The target is a GNAT family N-acetyltransferase from Streptomyces.

Target sequence: MTVHQASEFLQLTRPEEVTPGLRQQIAGCWEVVANAGGAVLATEFPPLPVSAHDVGPVVDSLVHGLHPGRGRLLVATVGGSLAGWLIVRREPHPLGAHCGTVNHVQTHPRFRGRGIGTALMHRVHDIARDEMGLERLSLSTRGGVGLEEFYRKVGWEEVGRWPGALRIAPGDDRDAILMSLALRTV

Starting minibinder sequence: SKFILNFKNVELTEEGKKFARENGLKLNFDKPYIFDSPKEAEAMFDLVKFLDKNGLIEKKKKS

A model of the two together, with the target as the first chain:
């Protein structure tokens, strides 16, 4: 019989709030998720396989960009271990200051099947709307592993796609898909 | 080979129409965009990503 520890959720809005240990756990989660052919792959990285060494500088850059108004890190933990994470950022262009982008939605394979990804998405929708004042969110994702349906189930809609745009390996071309979510005001 | 971009039930917002006029863009999302070149497909896809990220396109209204 397996006893599941409760999930805890943390929101980090400034670089100094992210400990070296948490940075390492994010990089490790990213490595495992990417190399397992998991539900979420980061488009800001080289093609697979990746290592924590490859992702470390990108994690540092994401952390340096944290600010309550511009970008926030949302983390789920189980028993102190990273179970999932994502980043939400306000669009920097003045025309899009009411808009945000969600990146790096990941659930650690050890903690799949517990609804962590769904919980992270619901929380970021609320944070974006209620705390950041955003009116809509966008994301880009790869096709082929059910990610479109996952995002659809939490309210996102496909804007468009480029079939076969992303060659992740010889003979393995995946769609590039744009999705958006209108956030409710008040 | 052909490179086909599909956009699903979207249109320019009023701000998007203004942006398009100011930048000489003629955009119609009611039919696929078809290109002979992956560079052209990428450019159009990136443009639409920019429009989407900045709230310049939206789902078509049905009241």
């Amino acid at each position: 019989m397996t006893v599941h520890q409760a999930s805890e959720f943390l929101q980090l809005t400034r670089p100094e709030e992210v400990t070296p240990g948490l940075r390492q756990q994010i990089a490790g989660c990213w490595e495992v998720v990417a190399n397992a052919g998991g539900a979420v792959l980061a488009t800001e990285f080289p093609p697979l396989p990746v290592s924590a060494h490859d992702v470390g500088p990108v994690v540092d850059s994401l952390v340096h960009g944290l600010h309550p108004g511009r970008g926030r890190l949302l983390v789920a933990t189980v028993g102190g271990s990273l179970a999932g994470w994502l980043i939400v950022r306000r669009e920097p262009h003045p025309l899009g200051a009411h808009c945000g982008t969600v990146n790096h939605v990941q659930t650690h394979p050890r903690f799949r099947g517990r609804g962590i990804g769904t919980a992270l998405m619901h929380r970021v929708h609320d944070i974006a709307r209620d705390e950041m004042g955003l009116e809509r969110l966008s994301l880009s994702t790869r096709g082929g592993v059910g990610l479109e349906e996952f995002y659809r189930k939490v309210g996102w809609e496909e804007v468009g796609r480029w079939p076969g745009a992303l060659r992740i390996a010889p003979g393995d071309d995946r769609d590039a898909i744009l999705m958006s979510l209108a956030l409710r005001t008040v | 080979s052909k490179f086909i971009l599909n956009f699903k039930n979207v249109e320019l917002t009023e701000e998007g129409k203004k942006f398009a006029r100011e930048n000489g863009l003629k955009l119609n999302f009611d039919k696929p965009y078809i290109f002979d070149s992956p560079k052209e497909a990428e450019a159009m896809f990136d443009l639409v990503k920019f429009l989407d990220k900045n709230g310049l396109i939206e789902k078509k209204k049905k009241s």

Every structure and binding effect described here is a computational prediction, not a measurement.

## Mutant 1

Problem: Explain what p.Pro38Lys does to binding.

Solution: It greatly enhances predicted binding. In binder helix 2, Pro38 only grazes target Trp162, whereas lysine rests against it. The longer side chain probably covers the ring better, and losing proline may also suit the helix. This becomes the current lead.

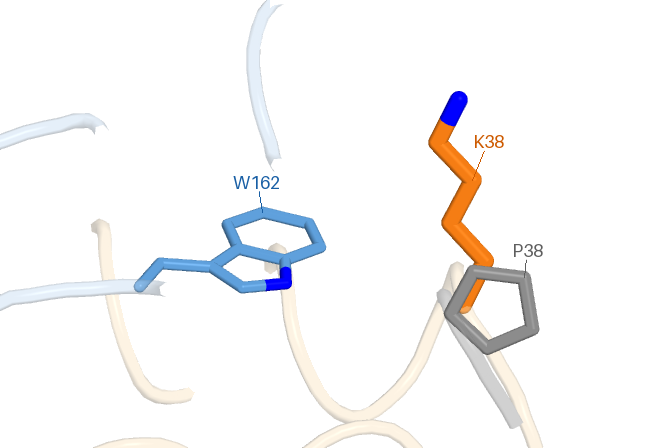
p.Pro38Lys beside target Trp162, with the old side chain gray, the new one orange and the target blue. Dashes in these pictures mark polar contacts in a single prediction; some don't hold up in repeat predictions, and the text doesn't count them.

## Mutant 2

Problem: Should p.Glu42Lys with p.Phe45Val be considered a gain-of-binding mutant?

Solution: No, predicted binding falls sharply. In helix 2, Glu42 contacts target Trp162, while Phe45 spans target Arg161, Trp162, Ala176 and Leu178. The mutant cannot be placed reliably. Valine is probably too small for that patch, though the charge reversal may contribute.

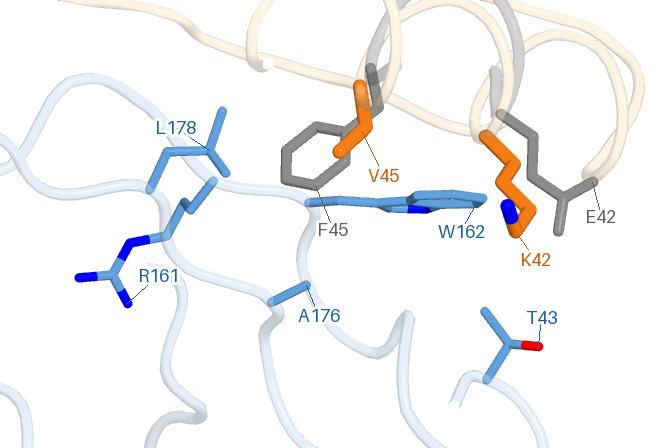
p.Phe45Val and p.Glu42Lys overlaid on the earlier pose, near target Arg161, Trp162, Ala176 and Leu178.

## Mutant 3

Problem: Give me a call on p.Phe3Gln with p.Glu42Gln: keep, cut, or indifferent?

Solution: Keep; predicted binding improves. In strand 1, Phe3 hardly reaches target Trp162, but Gln3 hydrogen-bonds to it. Gln42 preserves glutamate's contact with that ring. Binder Glu15 gains contact with target Leu95, while binder Asn54 loses its hydrogen bond to target Gly96. The new bond may help, but neither mutation is tested alone. Both enter the current lead.

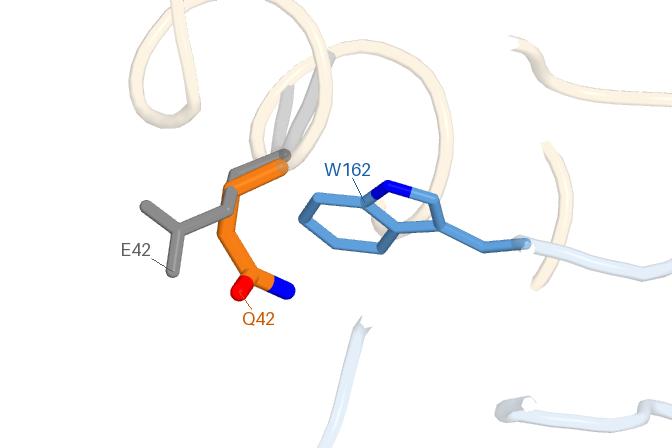
p.Glu42Gln beside target Trp162.

## Mutant 4

Problem: Explain what p.Glu58Tyr and p.Lys59His do to binding.

Solution: They leave modelled binding about unchanged and are not retained. In strand 4, either residue 58 merely brushes target Arg136. His59 still contacts target Glu157 but lacks lysine's hydrogen bond to the target Glu158 backbone. Binder Asn54 regains its bond, perhaps compensating, while Glu15 loses its contact.

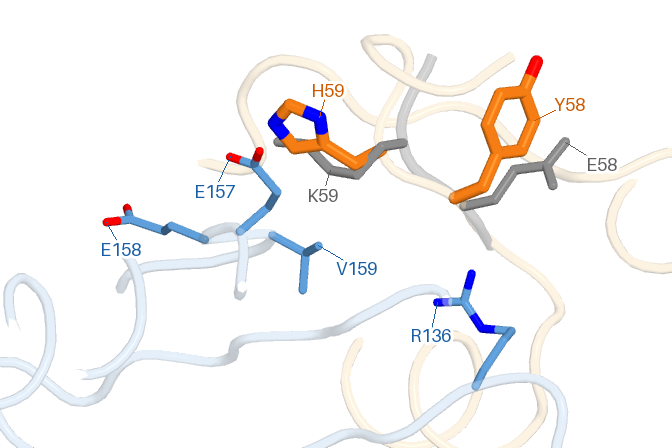
p.Lys59His and p.Glu58Tyr near target Arg136, Glu157, Glu158 and Val159.

## Mutant 5

Problem: Is p.Ile4Thr with p.Phe45Trp a gain-of-binding mutant?

Solution: Yes, it is predicted to gain binding. Trp45 keeps phenylalanine's contacts and adds target Gly160 and Ile177, and binder Asn54 again bonds to the target Gly96 backbone. Residue 4 in strand 1 stays peripheral, so the larger ring is a plausible but unproven cause. Both mutations join the current lead.

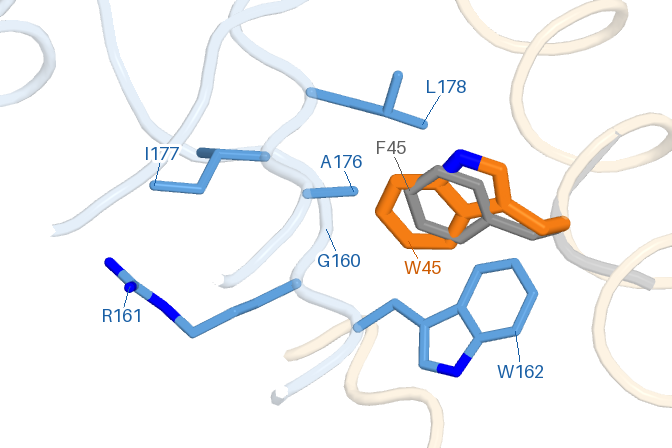
p.Phe45Trp against target Gly160 to Trp162 and Ala176 to Leu178.

## Mutant 6

Problem: Keep, cut, or indifferent: p.Val10Met with p.Lys53Tyr?

Solution: Cut; computed binding worsens greatly. Met10 in strand 2 keeps valine's contact with target Val159. In helix 2, Tyr53 trades lysine's salt bridge with target Glu91 for a hydrogen bond, and leaves target Thr101 for His98, Cys99 and Ser138. Despite new polar contacts elsewhere, binder Phe19, Lys49 and Phe50 lose their packing against target Leu95, Leu178 and His93, respectively, which may explain the drop.

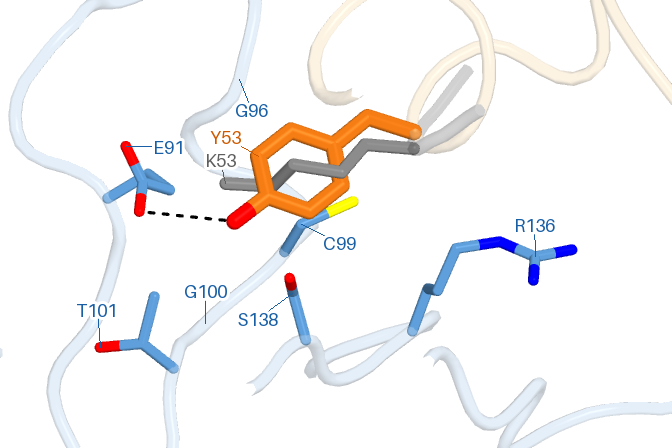
p.Lys53Tyr near target Glu91, Cys99, Thr101 and Ser138, with the old binder overlaid on the new pose.

## Mutant 7

Problem: Explain how p.Gln42Met affects binding.

Solution: Predicted binding is essentially unchanged, so Gln42 stays. Both side chains lie against target Trp162, suggesting that extra hydrophobicity here adds little.

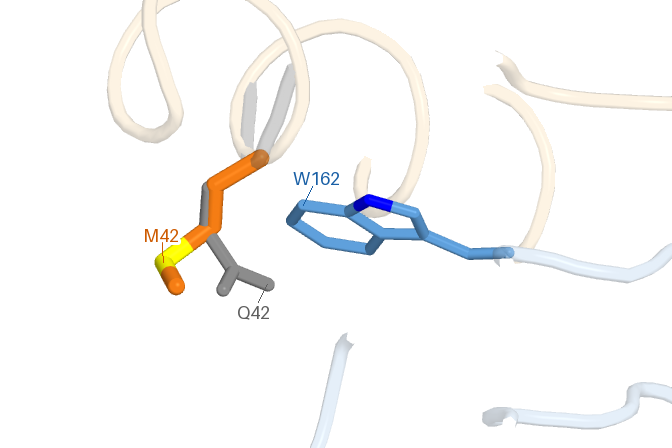
p.Gln42Met beside target Trp162.

## Mutant 8

Problem: Should p.Phe7Tyr count as a gain-of-binding mutation?

Solution: No, its predicted effect is neutral, so Phe7 stays. Either ring in this binder loop covers target Gly160, and the added hydroxyl finds no target partner. Binder Lys38 gains packing against target Ala165 without evident benefit.

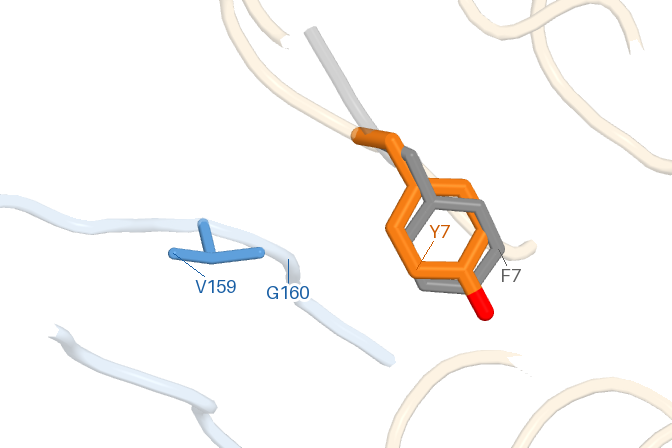
p.Phe7Tyr near target Val159 and Gly160.

## Mutant 9

Problem: Give me a call on p.Asp52Asn with p.Lys59Glu: keep, cut, or indifferent?

Solution: Indifferent; modelled binding is flat, and the current lead stands. In helix 2, Asn52 loses aspartate's salt bridge and hydrogen bond to target Arg136 but bonds to the target Met179 backbone. Glu59 loses the bond to target Glu158 and brings like charge near Glu157. These contacts do not readily explain the tolerance.

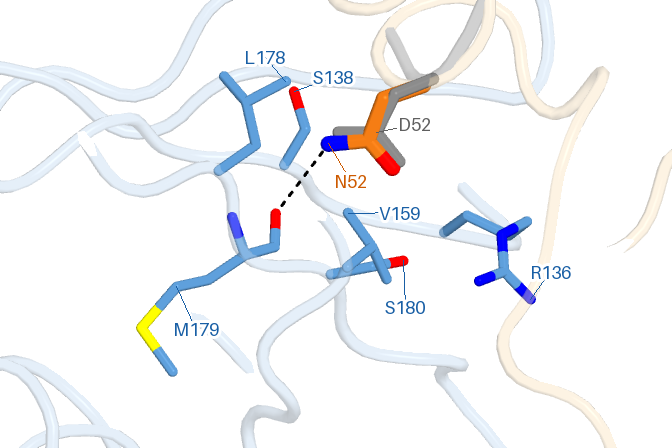
p.Asp52Asn near target Arg136, Val159 and Met179.

## Mutant 10

Problem: Explain what p.Leu5Lys and p.Ala41Ile do to binding.

Solution: They severely impair predicted binding. Leu5 in strand 1 and Ala41 in helix 2 both sit against target Trp162, and the mutant yields no trustworthy complex. Lysine may bury a charge, isoleucine may crowd the ring, or both.

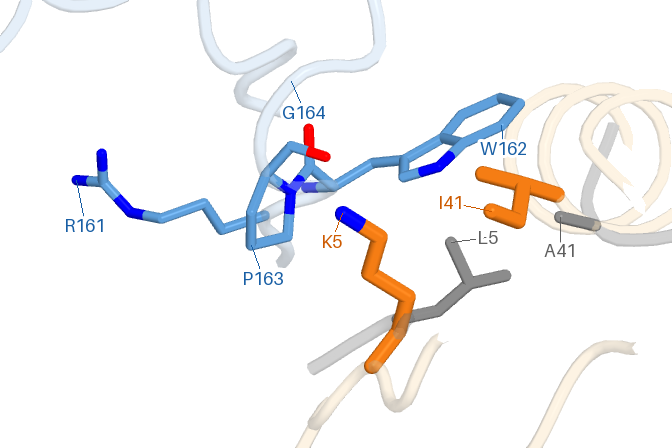
p.Leu5Lys and p.Ala41Ile overlaid on the earlier pose, near target Arg161 to Gly164.

## Mutant 11

Problem: Is p.Glu58Gln a gain-of-binding mutation?

Solution: No, it is computed to be neutral, and Glu58 remains. Both residues only skim target Arg136, probably too loosely for charge to matter.

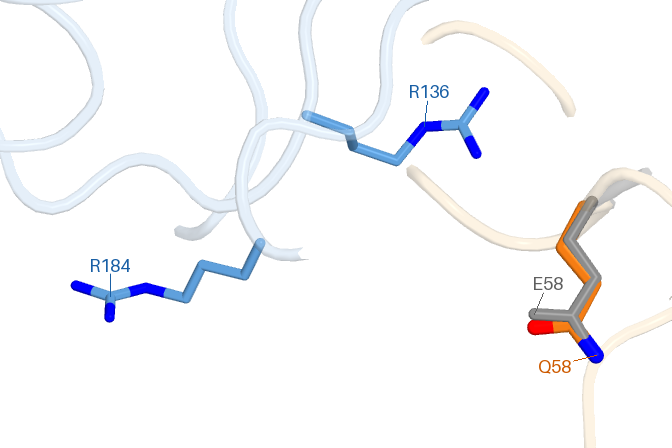
p.Glu58Gln near target Arg136 and Arg184.

## Mutant 12

Problem: Keep, cut, or indifferent: p.Gln3Val with p.Leu5Glu?

Solution: Cut; expected binding is far worse. Gln3 and Leu5 both engage target Trp162, and without them the binder's placement is uncertain. Valine cannot make glutamine's hydrogen bond, and glutamate puts charge into a hydrophobic contact. Either could be responsible.

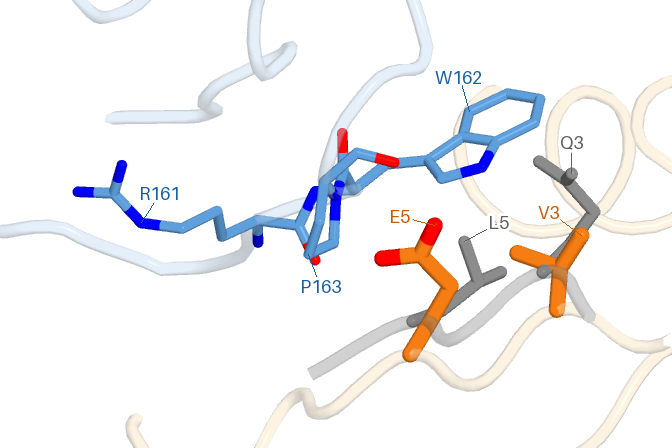
p.Leu5Glu and p.Gln3Val overlaid on the earlier pose, near target Arg161, Trp162 and Pro163.

## Mutant 13

Problem: Explain what p.Asp52Val does to binding.

Solution: It leaves predicted binding much the same, so Asp52 stays. Valine gives up the bonds to target Arg136 but still touches target Val159, which binder Lys59 now also contacts. The salt bridge appears dispensable.

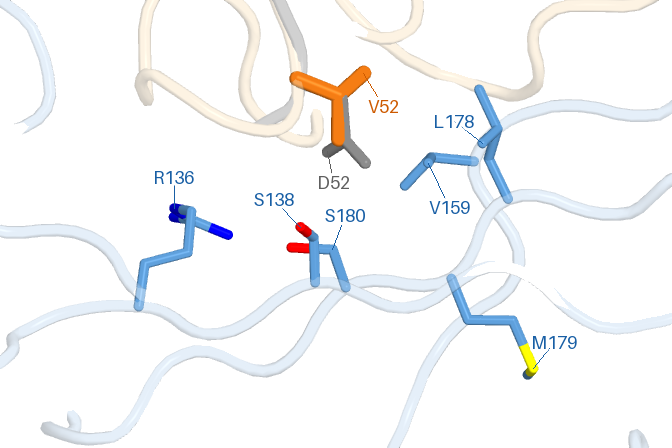
p.Asp52Val near target Arg136 and Val159.

## Mutant 14

Problem: Should p.Gln42Trp with p.Glu58Tyr be considered a gain-of-binding mutant?

Solution: No, the modelled effect is neutral, and neither is retained. Trp42 reaches target Leu166 as well as Trp162, while Tyr58 makes no lasting target contact. Binder Lys38 loses a hydrogen bond to the target Ala165 backbone, possibly offsetting the added packing.

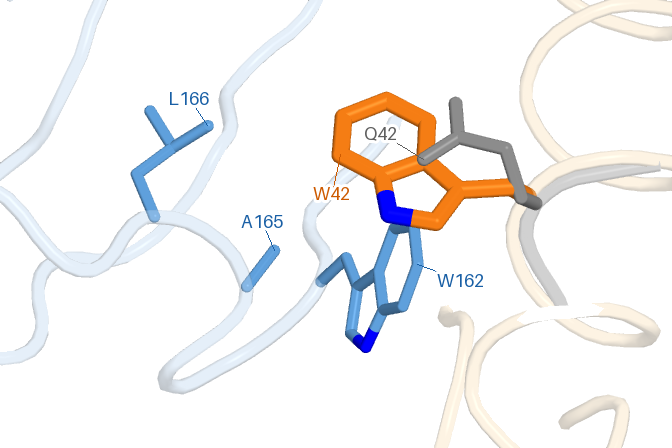
p.Gln42Trp near target Trp162, Ala165 and Leu166.

## Mutant 15

Problem: Give me a call on p.Trp45Val with p.Gly55Ile: keep, cut, or indifferent?

Solution: Cut; predicted binding worsens sharply, and no dependable pose emerges. Valine probably cannot fill the broad target patch under Trp45. Gly55 has little target contact, but isoleucine there could also strain the binder's loop.

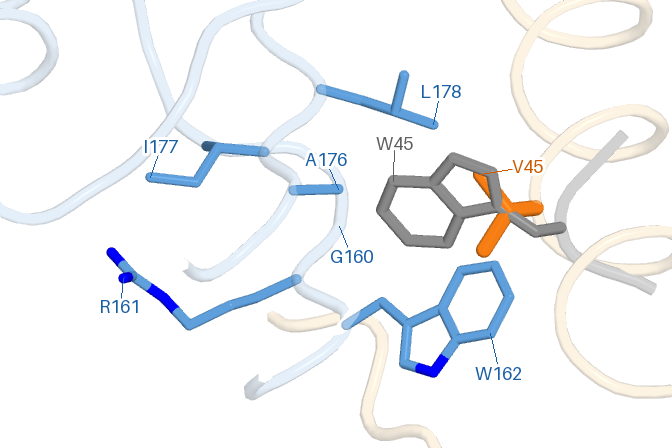
p.Trp45Val overlaid on the earlier pose, near target Gly160 to Trp162 and Ala176 to Leu178.

## Mutant 16

Problem: Explain how p.Gln3Val and p.Asn54Tyr affect binding.

Solution: They greatly impair computed binding. Val3 touches target Trp162, and Tyr54 in helix 2 touches target Glu91, His93 and Gly96, but both positions lose their hydrogen bonds. Binder Lys38, Trp45 and Phe50 also lose interactions with target Ala165, Ile177 and His93, respectively. The new packing apparently cannot cover these losses, and either mutation may be at fault.

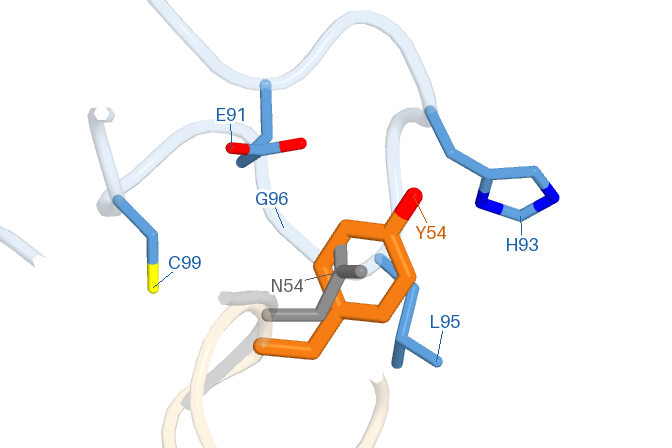
p.Asn54Tyr near target Glu91, His93 and Gly96.

## Mutant 17

Problem: Is p.Lys49Arg a gain-of-binding mutation?

Solution: No, it is predicted to be neutral, so Lys49 stays. Both long, positive side chains reach from helix 2 to hydrogen-bond with target Ser140 and lie along target Leu178, so they seem interchangeable.

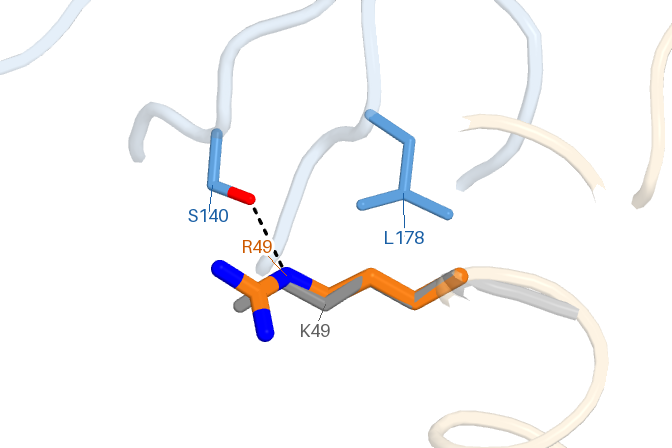
p.Lys49Arg near target Ser140 and Leu178.

## Mutant 18

Problem: Keep, cut, or indifferent: p.Asn6Asp with p.Asp52Val?

Solution: Indifferent; expected binding is flat, and neither is retained. Residue 6 in strand 1 pairs with target Arg161 backbone to backbone, which probably explains why aspartate serves equally well. Val52 again loses the bonds to target Arg136 while staying against Val159.

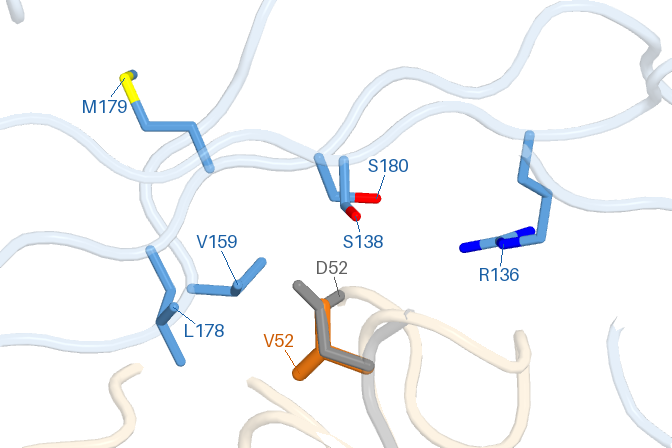
p.Asp52Val near target Arg136 and Val159.

## What the predictions favor

The best design is mutant 5, which carries p.Phe3Gln, p.Ile4Thr, p.Pro38Lys, p.Glu42Gln and p.Phe45Trp. Its interface is confidently modelled, and its predicted binding is far better than the starting design's.

Final sequence: SKQTLNFKNVELTEEGKKFARENGLKLNFDKPYIFDSKKEAQAMWDLVKFLDKNGLIEKKKKS

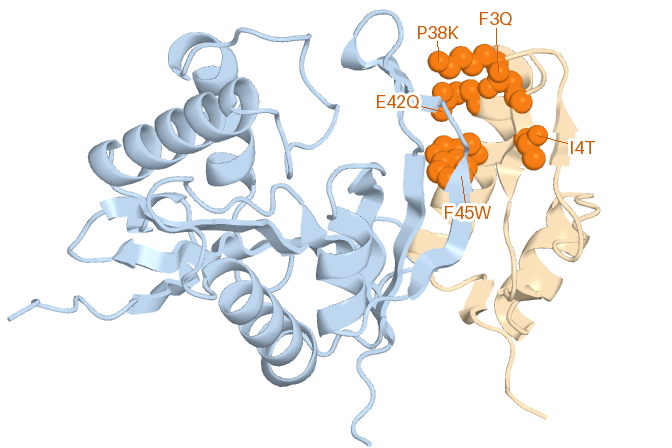
The final complex, with the target pale blue, the binder pale orange and the changed side chains as orange spheres.

The predictions favor surrounding target Trp162 with a large aromatic at binder position 45, a hydrogen-bonding glutamine at 3, hydrophobic leucine at 5 and small alanine at 41. Lysine at 38, the only gain isolated by a single mutation, ends up bonded to the target Ala165 backbone. Further along helix 2, they favor lysine or arginine at 49, with Phe50, Lys53 and Asn54 left in place against target His93, Glu91 and Gly96.

Binder positions 6, 7, 52, 58 and 59 tolerate the substitutions tried, and 42 accepts glutamine, methionine or tryptophan. The predictions discourage valine at 3 or 45, charge at 5 and tyrosine at 53 or 54, though each warning rests on double mutants in which the partner mutation may share the blame.